# A nanobody against a Capnocytophaga plasmid stabilisation system protein

This site on the Capnocytophaga plasmid stabilisation system protein poses a mixed chemical problem. Its helices and strands place acids and lysines among aromatic and aliphatic side chains, so a binder must cover greasy surface while accommodating the charges around it. All structures and outcomes here are computed, and none is measured.

Target sequence: MKVKWTQEAERNYNDTLDYWDERNGSFSYSDKITKALIDLEKEISIDPYALSYYNKDLNIYRRTILKGKFLVYYKVDKEKNIIEIRHFRSSKQKPLF

Starting nanobody: EVQLVESGGGLVQPGRSLTLSCAASGFSVKNALMGWYRQAPGKQRELVAAIVRPEINYADSVKGRFTISRDNAKNSIYLQMNSLRPEDTALYYCALAHGLNLEMEEEDVDYWGQGTQVTVSS

Predicted starting complex, target first:
């Protein structure tokens, strides 16, 4: 399935990387985040349901990366064969669920 | 407004080197999925190299000869092309894509540059 990102999710991602780059003075941790997201994108493109939690009221799936430190929320549109990443959050933020 | 401006193309002899540049404006290259495509006469456009920090992907035909890089201060990406062959003759395009898929299909490309011609011949 094809994976797409909303503008909000891309903003979340960029802001998160910039935060850790500035805080750490290096790309070391932000590179780990990007590598984990690349791997997650590949995994959900093959099987969007495995290792996910689903909220039926929101009709949204959640997965985590880096041992639960970040949350990735996505919708699955089977008709269009598209997965849309809607939100990317730190576990320190209030989760959608 | 997003713009991608390629430069550095030209005519070179086989075995020589050339560096292509892509100056970006309207967005930051720092975290972006970007790449180089090329189109030879009579052929389909093909991915040459893609980068989204810290990961890089190369087409098999250029591995070991070409290097993609990023300069955040100049908001640019580059393609260093060594050991050039006649088969590398093409119009080279800079591209900005959405997402994080380094296999970077053309449908993922949101913006293209105008292209810069590289000709490898005697």
């Amino acid at each position: 399935m094809k994976v797409k990102w909303t503008q909000e999710a891309e903003r979340n991602y960029n802001d998160t990387l910039d935060y850790w780059d500035e805080r750490n003075g290096s790309f070391s941790y932000s590179d780990k985040i990007t590598k984990a997201l690349i791997d997650l994108e590949k995994e959900i493109s093959i099987d969007p349901y495995a290792l996910s939690y689903y909220n039926k009221d929101l009709n949204i799936y959640r997965r985590t990366i880096l041992k639960g430190k970040f949350l990735v929320y996505y919708k699955v549109d089977k008709e269009k064969n598209i997965i849309e990443i809607r939100h990317f959050r730190s576990s320190k933020q209030k989760p959608l669920f | 407004e997003v713009q991608l401006v390629e430069s550095g193309g030209g005519l070179v002899q086989p075995g020589r080197s050339l560096t292509l540049s892509c100056a970006a404006s309207g967005f930051s290259v720092k975290n972006a999925l970007m790449g180089w495509y090329r189109q030879a006469p009579g052929k389909q456009r093909e991915l040459v190299a893609a980068i989204v920090r810290p990961e890089i992907n190369y087409a098999d035909s250029v591995k070991g000869r070409f290097t993609i890089s990023r300069d955040n201060a100049k908001n640019s990406i580059y393609l260093q092309m060594n050991s050039l062959r006649p088969e590398d003759t093409a119009l080279y395009y800079c591209a900005l894509a959405h997402g994080l898929n380094l296999e970077m299909e053309e449908e993922d490309v949101d913006y293209w540059g105008q292209g810069t011609q590289v000709t490898v011949s005697s």

Numbering is sequential along each chain, not an antibody scheme. Each mutant is made from the template, meaning the best design so far.

## K30→V / E107→M

Binder K30, in CDR1, forms salt bridges with target D18 and D21 and leans on F27, while E107, in CDR3, pairs with target K2. These swaps reduce predicted binding relative to the template. V30 and M107 still touch the target's F27 and K2, respectively, but their salt bridges are gone, which is the likely cost.

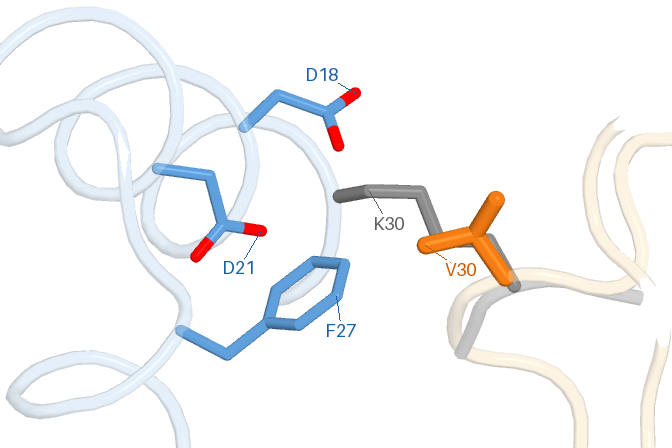
K30→V, with the old side chain gray, the new one orange, and target D18, D21 and F27 blue. Only one of the repeated predictions is pictured each time, with dashes for its possible hydrogen bonds; the discussion ignores those that don't recur across predictions.

## R53→F / P54→H

In CDR2, R53 bridges target D21 and D31, hydrogen-bonds to S30 and touches F27. P54 rests against target D31, T34 and K35. In this mutant, the modelled interaction is greatly weakened. F53 fits against the helices but cannot pair with the acids, and H54 touches only target F27. Packing apparently does not replace the charge pairing.

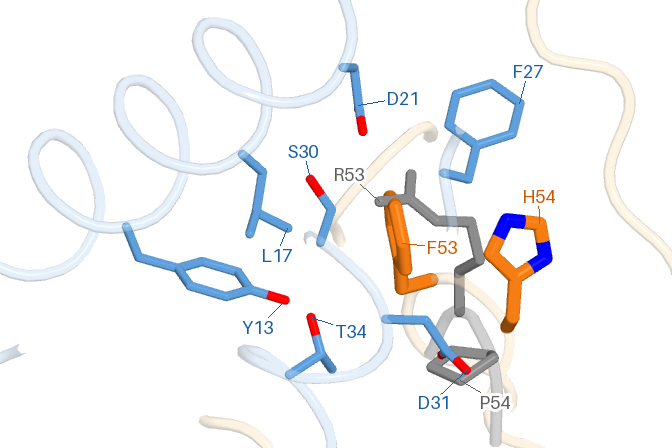
R53→F / P54→H among target D21, F27, S30 and D31.

## N31→S / R53→L

N31, in CDR1, hydrogen-bonds to target N14 and touches L17, while binder R53 holds the two aspartates. This pair is expected to make the binder far inferior to the template. S31 keeps the N14 bond, but L53 only grazes target D31 and T34, suggesting that the arginine is the larger loss.

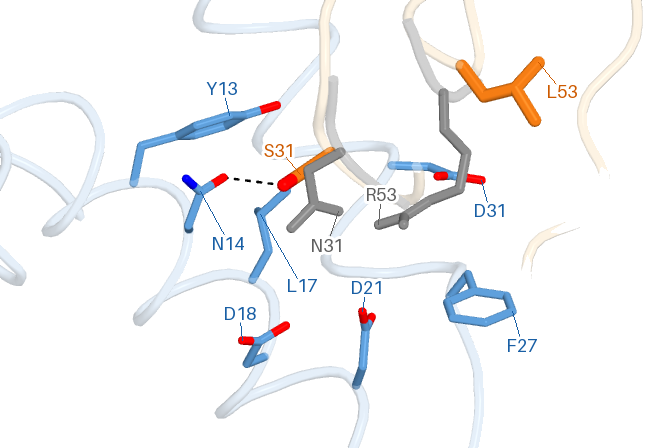
N31→S / R53→L near target N14, L17, D21 and D31.

## H98→F

H98, in CDR3, makes only glancing contact with target K2 and E10. The computed verdict is a gain, and this mutant becomes the template. F98 lies against target Q7 and E10, probably because the larger, less polar ring covers their methylene groups better.

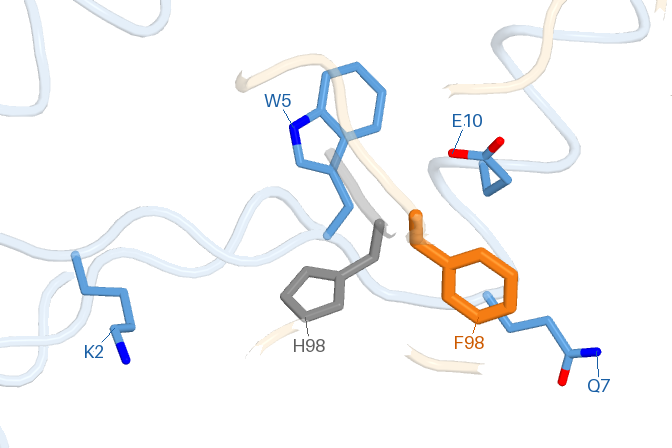
H98→F beside target K2, W5, Q7 and E10.

## K30→H / P54→D

Binder K30 pairs with target D18 and D21, and P54 sits on target D31, T34 and K35. With both replaced, the design is predicted to underperform the template. H30 touches target F27 without salt bridges, and D54 brings a negative charge close to target D31. Lost attraction and added repulsion may both contribute.

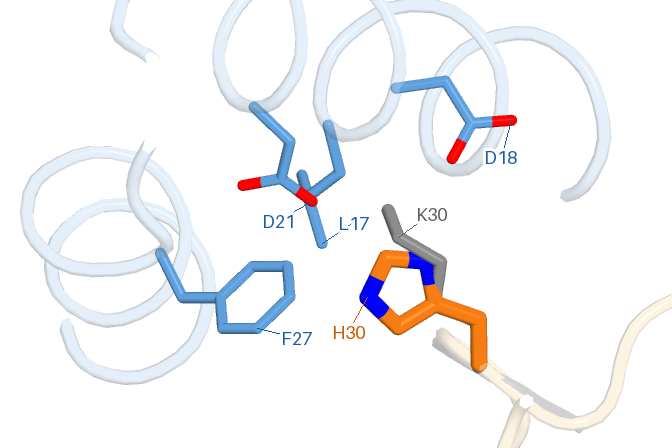
K30→H near target L17, D18, D21 and F27.

## R53→E

This swap reverses the charge of the binder residue that engages target D21, D31, S30 and F27. Its modelled effect on binding is a reduction. E53 merely brushes target D31 and T34. As a lone swap, it shows that the arginine matters in the model, presumably by complementing the aspartates.

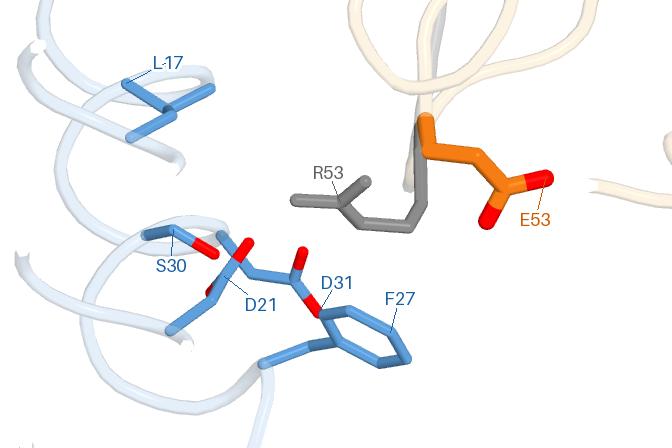
R53→E facing target D21, F27, S30 and D31.

## G99→K / D108→I

In CDR3, G99 bonds through its backbone to target E10, and D108 pairs with target K2. Together the swaps lower predicted binding. K99 touches target E41 but loses the E10 bond, and I108 finds no lasting partner. New contacts elsewhere apparently cannot offset these polar losses.

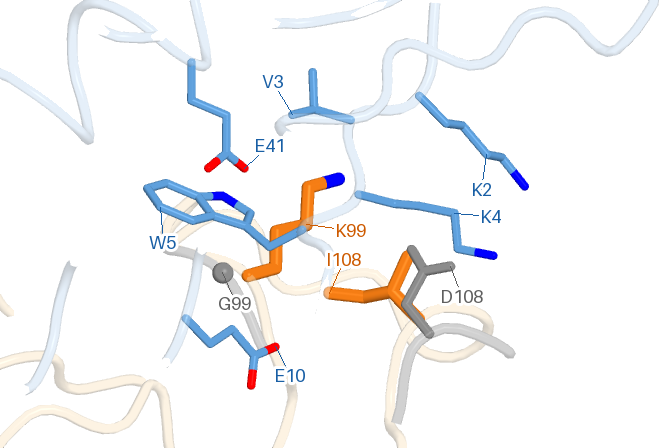
G99→K / D108→I with target K2, E10 and E41.

## G99→N / L100→H

Next to G99 and its bond to target E10, binder L100 nestles among target W5, Y13, L37 and I38. In this mutant, the computed interaction is much weaker. N99 bonds to the backbone of target V3 instead, and H100 bonds to target E41 but leaves L37 and I38. New hydrogen bonds seem poor compensation for that hydrophobic packing, although neither swap is isolated.

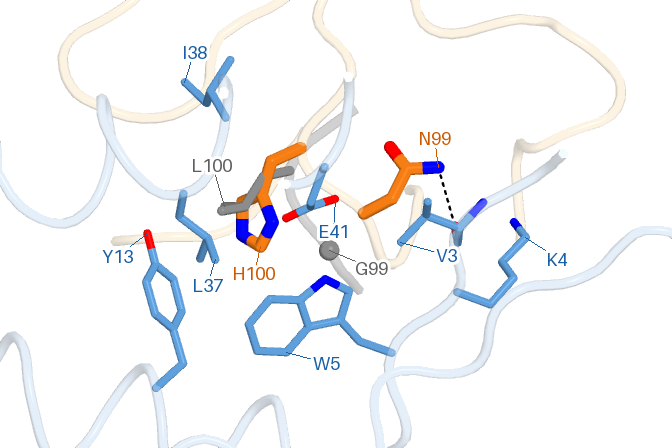
G99→N / L100→H among target V3, W5, Y13, L37, I38 and E41.

## R53→Y / D108→E

Both binder residues form salt bridges, R53 with target D21 and D31, and D108 with target K2. The swaps are expected to leave the binder inferior to the template. Y53 retains only the contact with target F27, and E108, though still acidic, hardly reaches K2. The missing ion pairs are the probable cause.

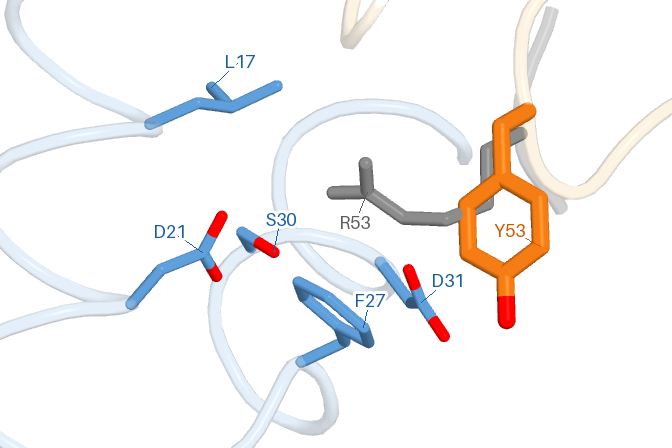
R53→Y beside target D21, F27, S30 and D31.

## P54→V / E107→Y

Binder P54 contacts target D31, T34 and K35, while E107 pairs with target K2. The predicted verdict is a gain, and both swaps enter the template. V54 touches only D31, while Y107 lies against K2 and makes a backbone hydrogen bond with target K4. Binder N31 also gains target Y13, and V52 gains T34. This resettling may outweigh the K2 salt bridges lost from both 107 and 108.

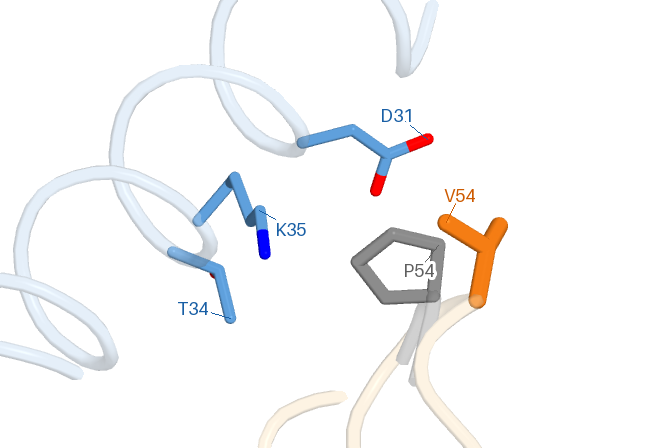
P54→V next to target D31, T34 and K35.

## V52→A / V54→A

These CDR2 valines rest on target T34 and D31, respectively. Shortening both sharply reduces modelled binding. Neither alanine keeps a stable contact, binder R53 loses T34, and N31 loses target Y13. The valines plausibly supply the bulk that seats the loop.

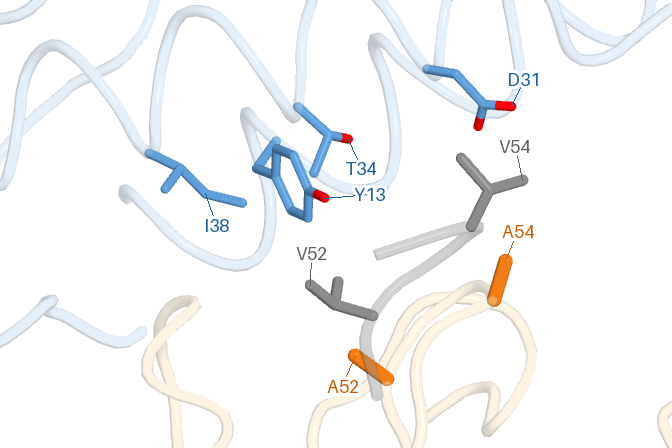
V52→A / V54→A near target Y13, D31, T34 and I38.

## R53→K / D108→F

Binder R53 now touches target L17 and T34 alongside its polar partners, and D108 only skims target V3 and K4. In this mutant, the predicted interaction is about preserved, and the template stays unchanged. K53 keeps the bonds to target D21, D31 and S30, suggesting that either long cation serves. F108 settles against target K2 and K4, while binder Y107 leaves K2 and E105 pairs with it.

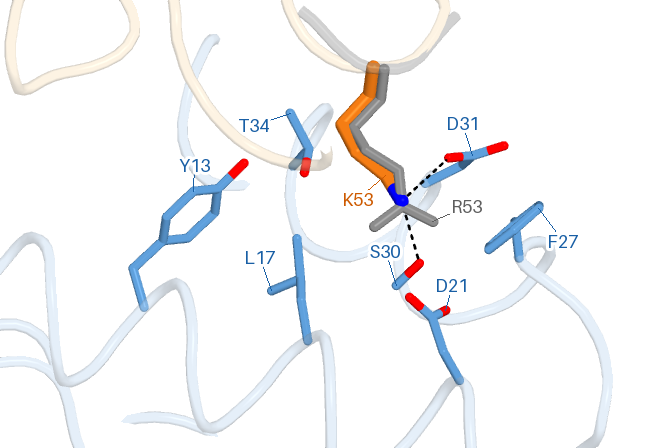
R53→K among target L17, D21, S30, D31 and T34.

## N31→L / R53→Y

Binder N31 now hydrogen-bonds with target Y13, N14 and D18, and R53 bonds with target D21, D31 and S30. These swaps are expected to make the binder far inferior to the template. Neither new residue can be placed reliably, so contacts cannot explain the result, though removing two polar networks is a plausible cause.

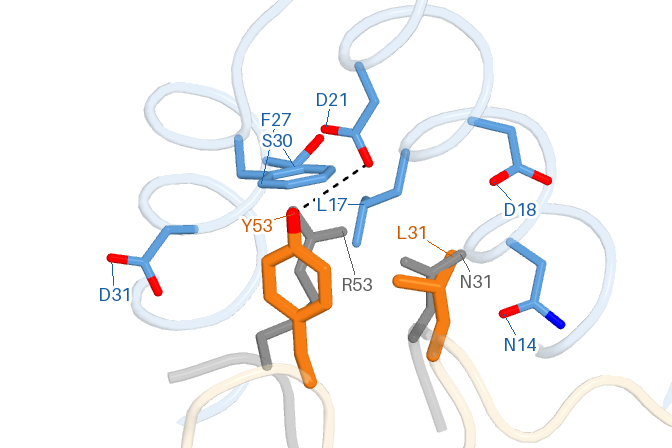
N31→L / R53→Y with target N14, D18, D21, S30 and D31.

## F98→I / N101→Y

In CDR3, F98 covers target Q7 and E10, and N101 scarcely meets target E41. The computed verdict is a loss. Y101 gains a backbone hydrogen bond with E41, but I98 gives up Q7 and binder G99 loses its E10 bond. The branched side chain may support this stretch less well than a ring.

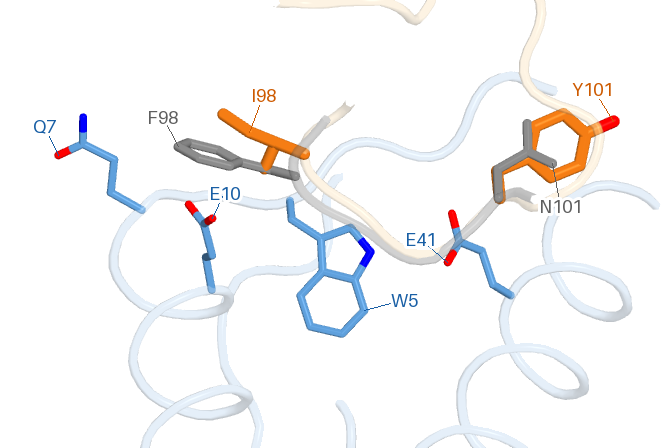
F98→I / N101→Y beside target W5, Q7, E10 and E41.

## V54→Y / L100→Y

Binder V54 touches target D31, and L100 occupies the target cluster of W5, Y13, L37 and I38. The double tyrosine mutant is predicted to underperform the template by a wide margin. Its placement is too uncertain to yield contacts. Crowding by either larger ring is possible, but remains a guess.

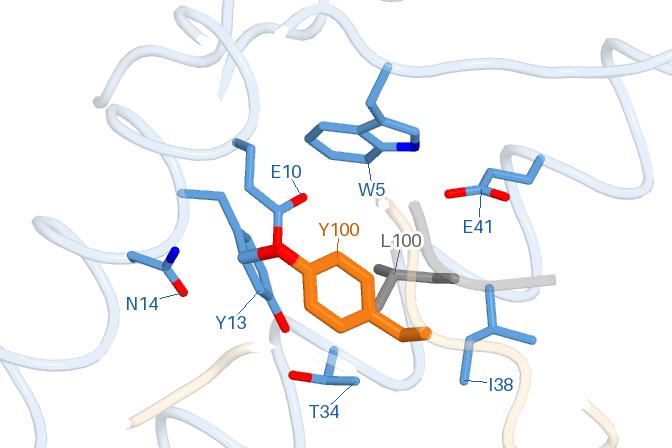
L100→Y near target W5, Y13, I38 and E41.

## D108→N / D110→N

In CDR3, D108 lightly touches target V3 and K4, and D110 has no persistent partner. The modelled effect of these swaps is an improvement, and both join the template. N108 hydrogen-bonds to the V3 backbone, binder Y107 gains packing against K4, and N110 remains free. An amide can donate a hydrogen bond where a carboxylate cannot, though reduced negative charge may also help.

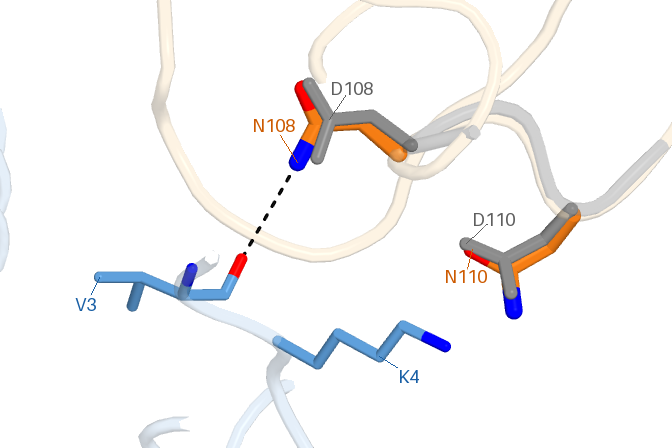
D108→N / D110→N with target V3 and K4.

## V52→L / R53→Q

Binder V52 rests on target T34, while R53 bridges target D21 and D31. The swaps greatly reduce predicted binding. L52 makes no consistent contact, and Q53 bonds to T34 but holds neither acid. Binder N31 and V54 also lose contacts, suggesting poorer seating as well as lost charge.

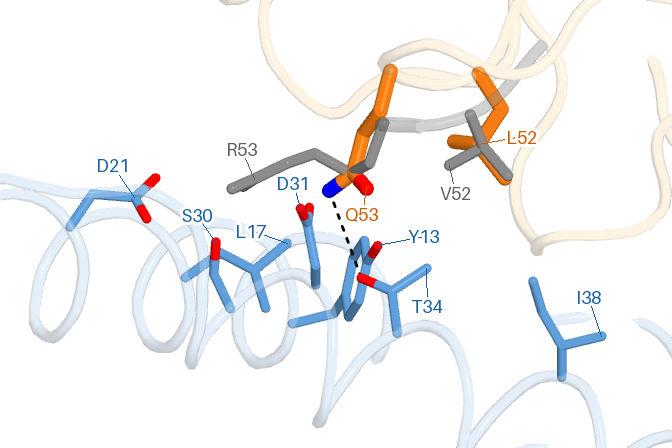
V52→L / R53→Q among target D21, S30, D31 and T34.

## The final design and what the target wants

The best design carries P54→V / H98→F / E107→Y / D108→N / D110→N. It is predicted to bind far better than the starting nanobody, with a confidently modelled interface.

Final sequence: EVQLVESGGGLVQPGRSLTLSCAASGFSVKNALMGWYRQAPGKQRELVAAIVRVEINYADSVKGRFTISRDNAKNSIYLQMNSLRPEDTALYYCALAFGLNLEMEEYNVNYWGQGTQVTVSS

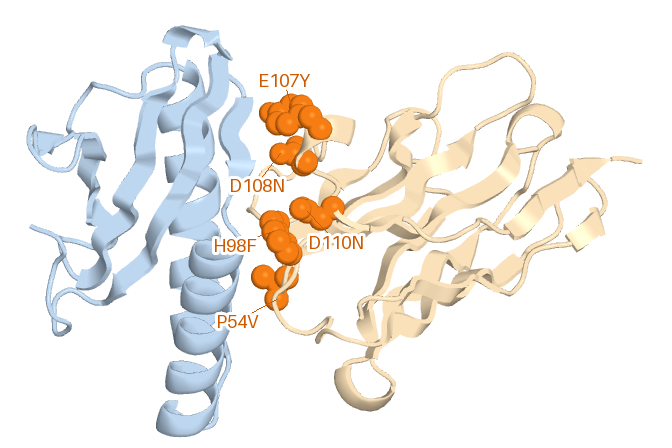
The final complex, with the target pale blue, the binder pale orange and side chains that differ from the start as orange spheres.

The predictions favor cations facing the target's acidic patch: lysine at binder position 30 for D18 and D21, and arginine, or perhaps lysine, at 53 for D21 and D31. They also favor N31 for hydrogen bonds to the helix, and valines at 52 and 54 for compact packing.

In CDR3, they favor F98 against target Q7 and E10, glycine at 99, and leucine at 100 among target W5, Y13, L37 and I38. Along the target's N-terminal strand, binder Y107 and a neutral amide at 108 accompany predicted gains, so salt bridges to K2 appear dispensable.

The predictions disfavor neutral or acidic residues at 53, an acid at 54, trimming both valines, and polar rings at 100. Only H98→F and R53→E are tested alone, so the other preferences are inferred from paired swaps.